# Side-chain substitutions in a nanobody against a secreted protein

Target, a secreted protein: MTARHSARCVEEAEEVVKELRAALEKAGITLPTLRIDPASLAREAPCPLVELGRCSVETARRLAAVLR

Starting nanobody, numbered sequentially: EVQLVESGGGLVQPGGSLRLSCAASGRTDGIFEMAWYRQAPGKGRELVAGIRDDGSTYYADSVKGRFTISRDNAKNTLYLQMNSLRPEDTAVYYCVAEKAIGENATGEEAAPTRYWGQGTLVTVSS

The two are predicted to dock like this:
Amino acid sequence: MTARHSARCVEEAEEVVKELRAALEKAGITLPTLRIDPASLAREAPCPLVELGRCSVETARRLAAVLR
Amino acid sequence: EVQLVESGGGLVQPGGSLRLSCAASGRTDGIFEMAWYRQAPGKGRELVAGIRDDGSTYYADSVKGRFTISRDNAKNTLYLQMNSLRPEDTAVYYCVAEKAIGENATGEEAAPTRYWGQGTLVTVSS
Repeated sequence: MTARHSARCVEEAEEVVKELRAALEKAGITLPTLRIDPASLAREAPCPLVELGRCSVETARRLAAVLR
Repeated sequence: EVQLVESGGGLVQPGGSLRLSCAASGRTDGIFEMAWYRQAPGKGRELVAGIRDDGSTYYADSVKGRFTISRDNAKNTLYLQMNSLRPEDTAVYYCVAEKAIGENATGEEAAPTRYWGQGTLVTVSS
């Protein structure tokens, strides 16, 4: 791999972020800064990471409850 | 509703330094990150550096050690100090601000909103 990231790798990360956002929305949960991690996009390989971001304690509690 | 105005671009010799500024105005509450992108002729935009609202920073590998991002929160102004400039740093530099959405947001547009400035040209040439 001579480039930072393959286009497929970035497209997969974008698709996963959309999927995760939709699943959380279905559970009534919004993560205010959910996105592809831009620091990982700025660096050379491997593929970019997903940033879940920061949220309130209340939102985190609701997320934990959904995962039980 | 966020306006971003870049300044400080210009012509500089290789090895020289330049400082870019970006003033943010309008409805700036909720901005959780500001960043610099650049676009060289015939190429796509690439991330250069970012600074989060907690003060943490990140840099593209190509500029790490040469560029320093900083922010004056009182003035809502973003800076990029560019040292040891190279011809390959020649590009239009864009200021970007990203706003968080509310934790009660529903429906469409449940993703952070990104705002772009008009860009400032940096040319590194002898």

All structures and binding effects described here were computed rather than measured.

## 1. G102S

The G102S substitution enhanced predicted affinity for the target. Glycine and serine at this CDR3 position both only grazed target T30, so local contacts did not explain the gain. Elsewhere, binder framework residue D61 acquired a backbone-to-backbone hydrogen bond with target A42. Serine may have acted indirectly by restricting the loop's flexibility. This mutant became the current lead.

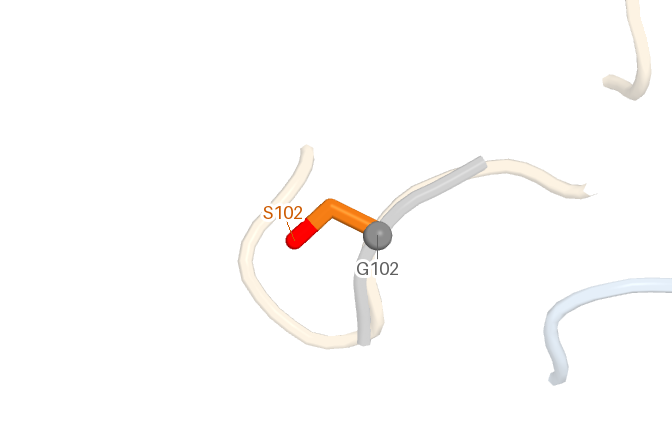
Close-up of G102S, with the old side chain in gray, the new one in orange, and no target residue (otherwise blue) near enough to draw. Only one of the repeated predictions is pictured each time, with dashes for its possible hydrogen bonds; a bond that most other predictions lack is treated as absent in the text.

## 2. G107R

Predicted affinity with G107R was essentially unaltered. The backbone of G107 in CDR3 had hydrogen-bonded to target E25, whereas arginine found no lasting partner despite its complementary charge. The salt bridge from binder E98 to target R35 and the packing of binder P112 against target T33 also disappeared, at no evident cost. The substitution was not kept.

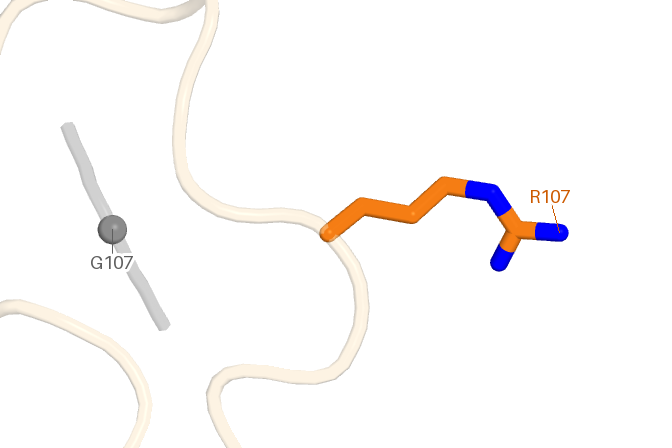
G107R, with the old binder laid onto the new pose and no target residue within drawing range.

## 3. T106H

The T106H mutant was much like the current lead in modelled binding. Threonine at this CDR3 position only brushed target E25, and the larger histidine ring did the same. The side chain appeared too peripheral to matter much, and threonine was retained.

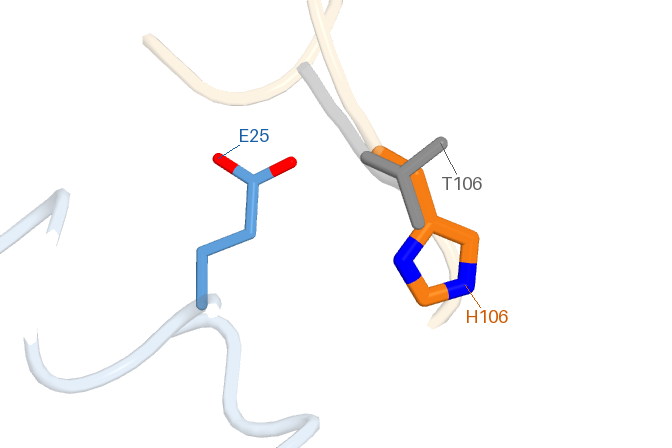
T106H beside target E25.

## 4. P112E

With P112E, predicted binding held steady. The CDR3 proline had rested against target T33, while glutamate made no persistent contact. The binder also lost the D61 backbone bond to target A42, the E98 salt bridge to target R35 and the packing of I101 against target P32. The contacts did not reveal why these losses were tolerated. The current lead was unchanged.

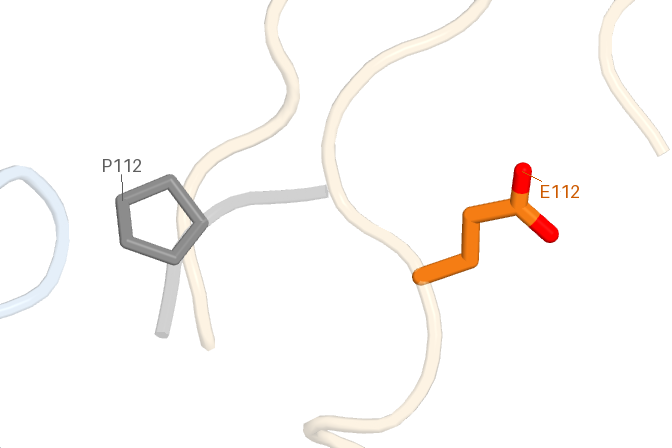
P112E, with the old binder laid onto the new pose and no target residue close enough to show.

## 5. Y58E

Y58E left the nanobody a weaker predicted binder. The CDR2 tyrosine had lain against target P38 and A39, a small nonpolar patch on a helix. The mutant could not be placed reliably, so its contacts were unknown. Replacing a broad aromatic ring with a carboxylate probably removed useful packing, and tyrosine was kept.

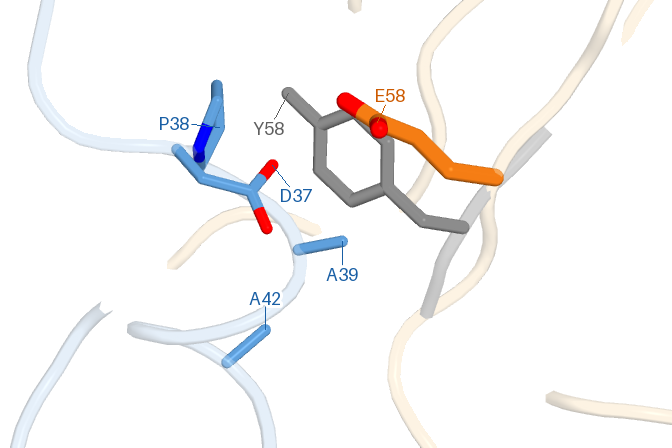
Y58E with target D37, P38, A39 and A42.

## 6. F32E

The F32E substitution sharply reduced predicted affinity and was rejected. In CDR1, F32 had packed against target T33 and R35; with glutamate, no dependable binding geometry emerged. Although an acid might seem a natural partner for arginine, the result suggested that this position needed a surface to lie against it more than an opposite charge.

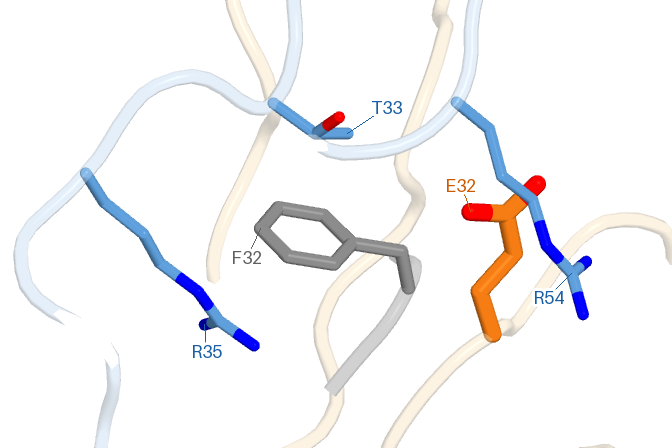
F32E with target T33, R35 and R54.

## 7. G107D

Computed affinity with G107D was about the same. Like arginine, aspartate gave up the backbone hydrogen bond to target E25 and formed no stable replacement. Binder I101 no longer packed against target P32, and binder A105 lost its backbone bond to target T30. Position 107 thus tolerated either charge without benefiting, and glycine stayed.

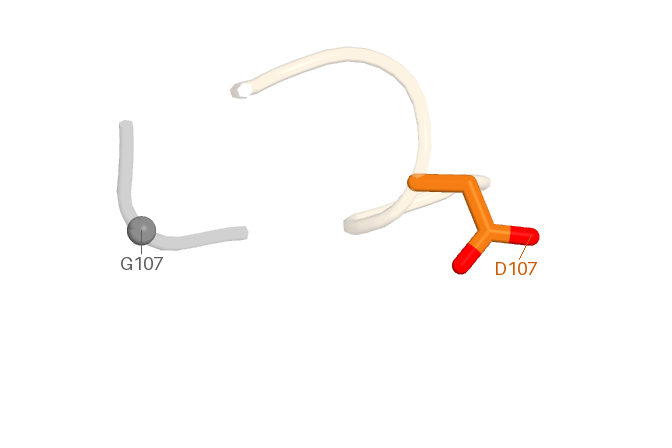
G107D, with the old binder laid onto the new pose and no target residue near enough to appear.

## 8. Y58R

The Y58R mutant was predicted to bind far more weakly than the current lead. It removed the ring that covered target P38 and A39, and its position on the target was uncertain. Both charges had now fared badly here, consistent with a nonpolar patch that favored aromatic packing. The substitution was discarded.

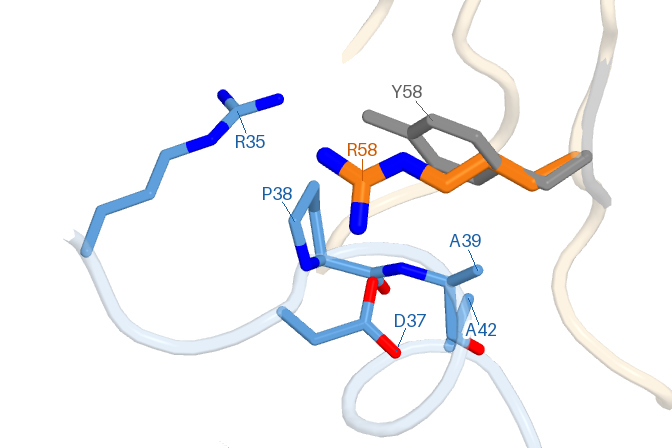
Y58R laid onto the earlier design's pose, with target R35, D37, P38, A39 and A42.

## 9. E98N

With E98N, predicted binding deteriorated. E98 in CDR3 had formed a salt bridge with target R35, which the shorter, neutral asparagine scarcely reached. Binder D61 also lost its backbone bond to target A42. Removal of the negative charge was a plausible cause, although mutants 2 and 4, which kept the glutamate, had lost the bridge itself without penalty. E98 was retained.

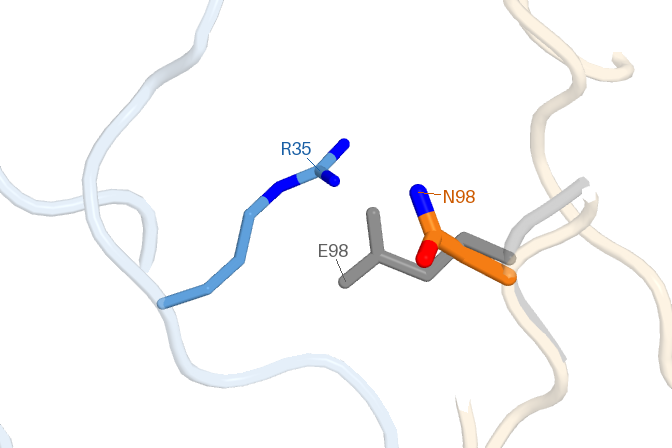
E98N beside target R35.

## 10. E103I

E103I made the nanobody a weaker binder in the predictions. This CDR3 glutamate had packed against target P32, C55 and S56 while hydrogen-bonding to S56, including its backbone, and to T59. The mutant gave no trustworthy pose. An isoleucine side chain can pack but cannot accept hydrogen bonds, which probably accounted for the decline. Glutamate stayed.

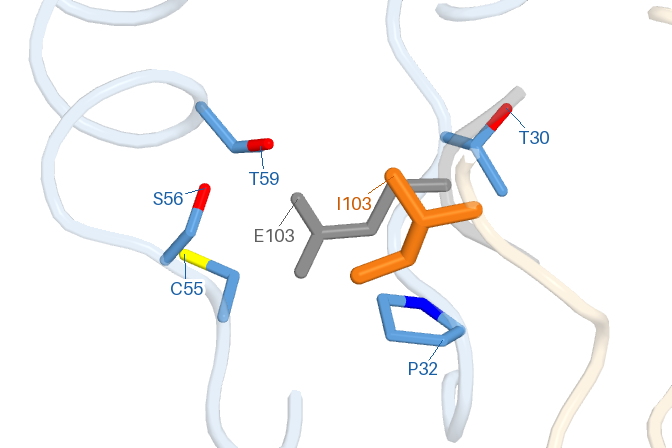
E103I with target T30, P32, C55, S56 and T59.

## 11. F32S

The F32S substitution reduced modelled affinity and was not carried forward. Without the phenyl ring against target T33 and R35, the complex could not be modelled with confidence. Because serine is small and uncharged, this result suggested that the earlier glutamate penalty arose at least partly from losing the ring.

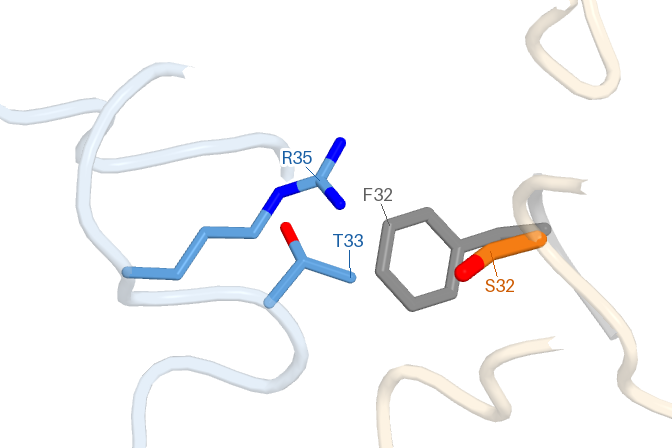
F32S laid onto the earlier design's pose, with target T33 and R35.

## 12. R52Y

Predicted affinity with R52Y was improved. The CDR2 arginine had formed salt bridges with target D37 and E51, but also sat near the positive charge of target R35. Tyrosine hydrogen-bonded to both R35 and E51 and packed against E51. Relief of repulsion, together with these new contacts, apparently outweighed the loss of the salt bridges and of the backbone bond between binder D61 and target A42. R52Y joined G102S in the current lead.

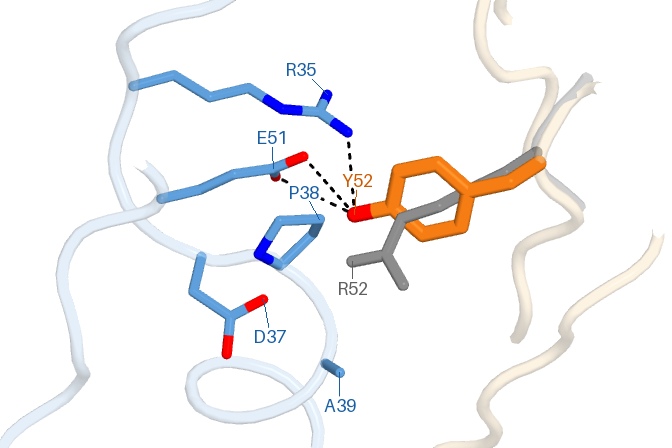
R52Y with target R35, D37, P38, A39 and E51.

## 13. I101A

The I101A mutant was a far stronger predicted binder than the current lead. In CDR3, isoleucine had packed against target T30 and P32 and made a backbone-to-backbone hydrogen bond with P32. Alanine preserved both interactions with P32 and gave up T30. The contacts alone did not explain so large a gain, though a smaller side chain may have let the two loops meet with less strain. I101A was added to the current lead.

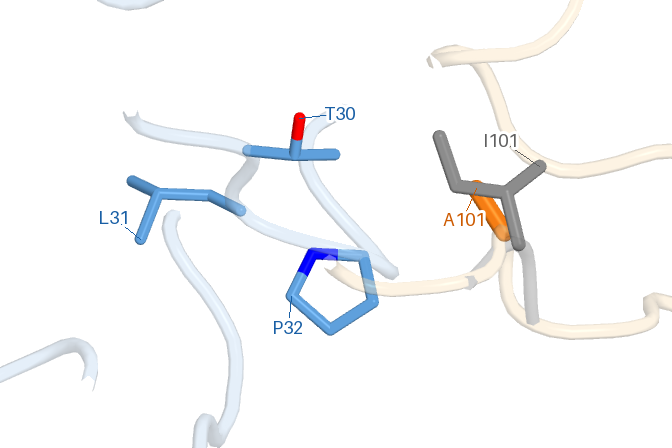
I101A with target T30, L31 and P32.

## 14. E33D

With E33D, computed binding held steady. The shorter acid preserved the salt bridge from CDR1 to target R35 and also packed against that residue. Elsewhere, binder Y58 lost a contact it had by then made with target A42, and binder R114 was no longer near the like charge of R35. Either acid seemed adequate, and E33 remained.

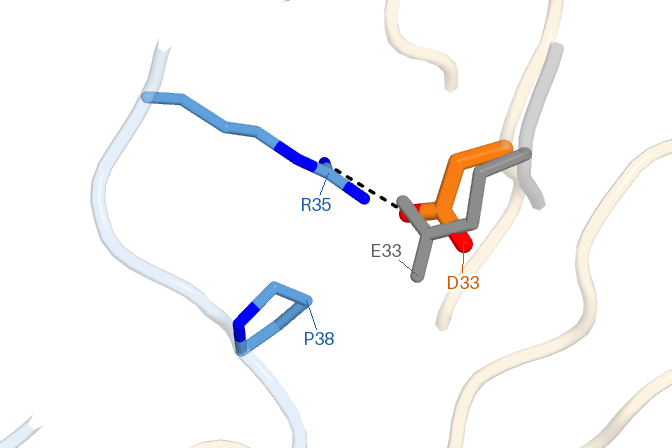
E33D with target R35 and P38.

## 15. Y58I

Y58I left the nanobody a much weaker predicted binder. Tyrosine had spanned target P38, A39 and A42, whereas isoleucine reached only P38 and A39. Binder D61 also lost its hydrogen bond to the backbone of target E44. Taken with the charged mutants, this implied that the ring's reach and flat shape mattered beyond simple hydrophobicity. Tyrosine was kept.

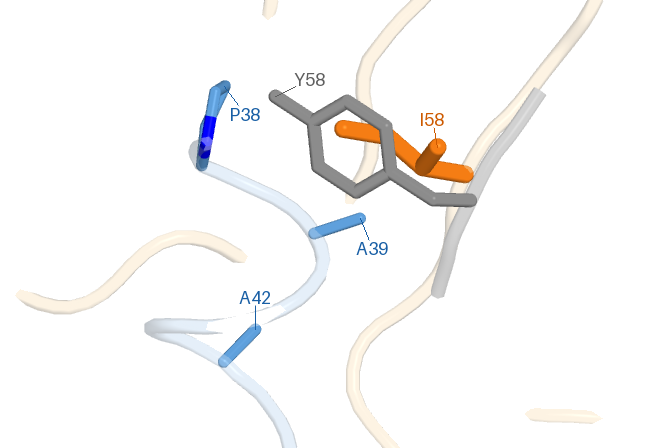
Y58I with target P38, A39 and A42.

## 16. F32D

The F32D substitution greatly reduced predicted affinity and was rejected. It removed the ring that lay against target T33 and R35 and yielded no reliable pose. Both acids had cost more than serine, suggesting that a carboxylate added its own penalty to the lost packing, perhaps the cost of shedding water.

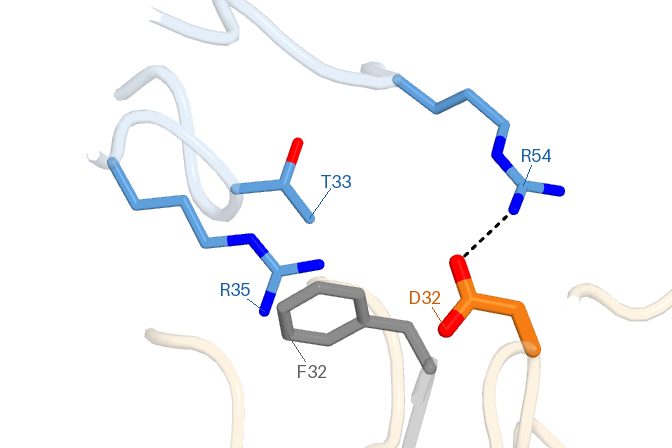
F32D with target T33, R35 and R54.

## 17. E98R

Predicted affinity with E98R was compromised. Glutamate had packed against target R35 and formed a salt bridge with it, while arginine put a like charge there instead. Binder R114 no longer lay near R35, but this evidently did not compensate. Together with E98N, the result pointed to a preference for negative charge at position 98. The current lead stood.

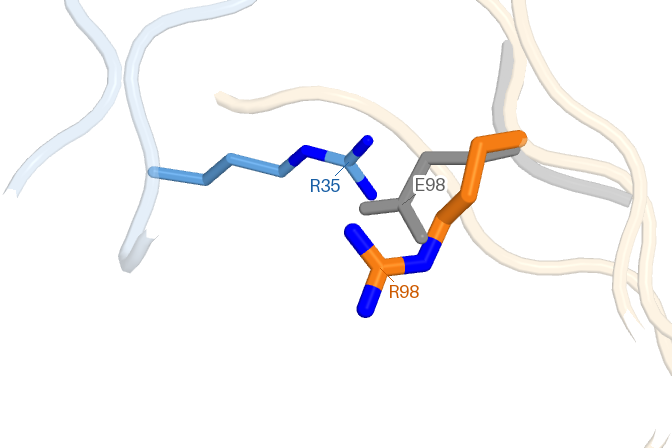
E98R beside target R35.

## What the target wants from a binder

The best design was mutant 13, carrying G102S+R52Y+I101A. It was predicted to bind far better than the starting nanobody, and its interface was modelled with moderate confidence.

Final sequence: EVQLVESGGGLVQPGGSLRLSCAASGRTDGIFEMAWYRQAPGKGRELVAGIYDDGSTYYADSVKGRFTISRDNAKNTLYLQMNSLRPEDTAVYYCVAEKAASENATGEEAAPTRYWGQGTLVTVSS

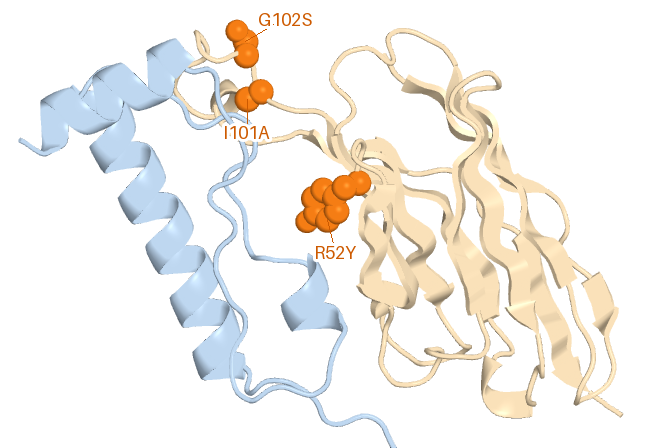
The final complex, with the target in pale blue, the binder in pale orange and the side chains that differ from the start as orange spheres.

The predictions favored aromatic rings at two binder positions: F32 against target T33 and R35, and Y58 across target P38, A39 and A42. Around target R35, they favored an acid at binder position 98, accepted either acid at 33, and preferred a hydrogen-bonding tyrosine to arginine at 52. In CDR3, they favored a small alanine at 101 against target P32, serine over glycine at 102, and glutamate at 103 to bond with target S56 and T59. Binder positions 106, 107 and 112 tolerated the substitutions tried but gained nothing.

The predictions argued against replacing either ring with a charged residue, or with serine at 32 or isoleucine at 58. They also disfavored positive charge at 52 or 98, branched bulk at 101 and a nonpolar side chain at 103.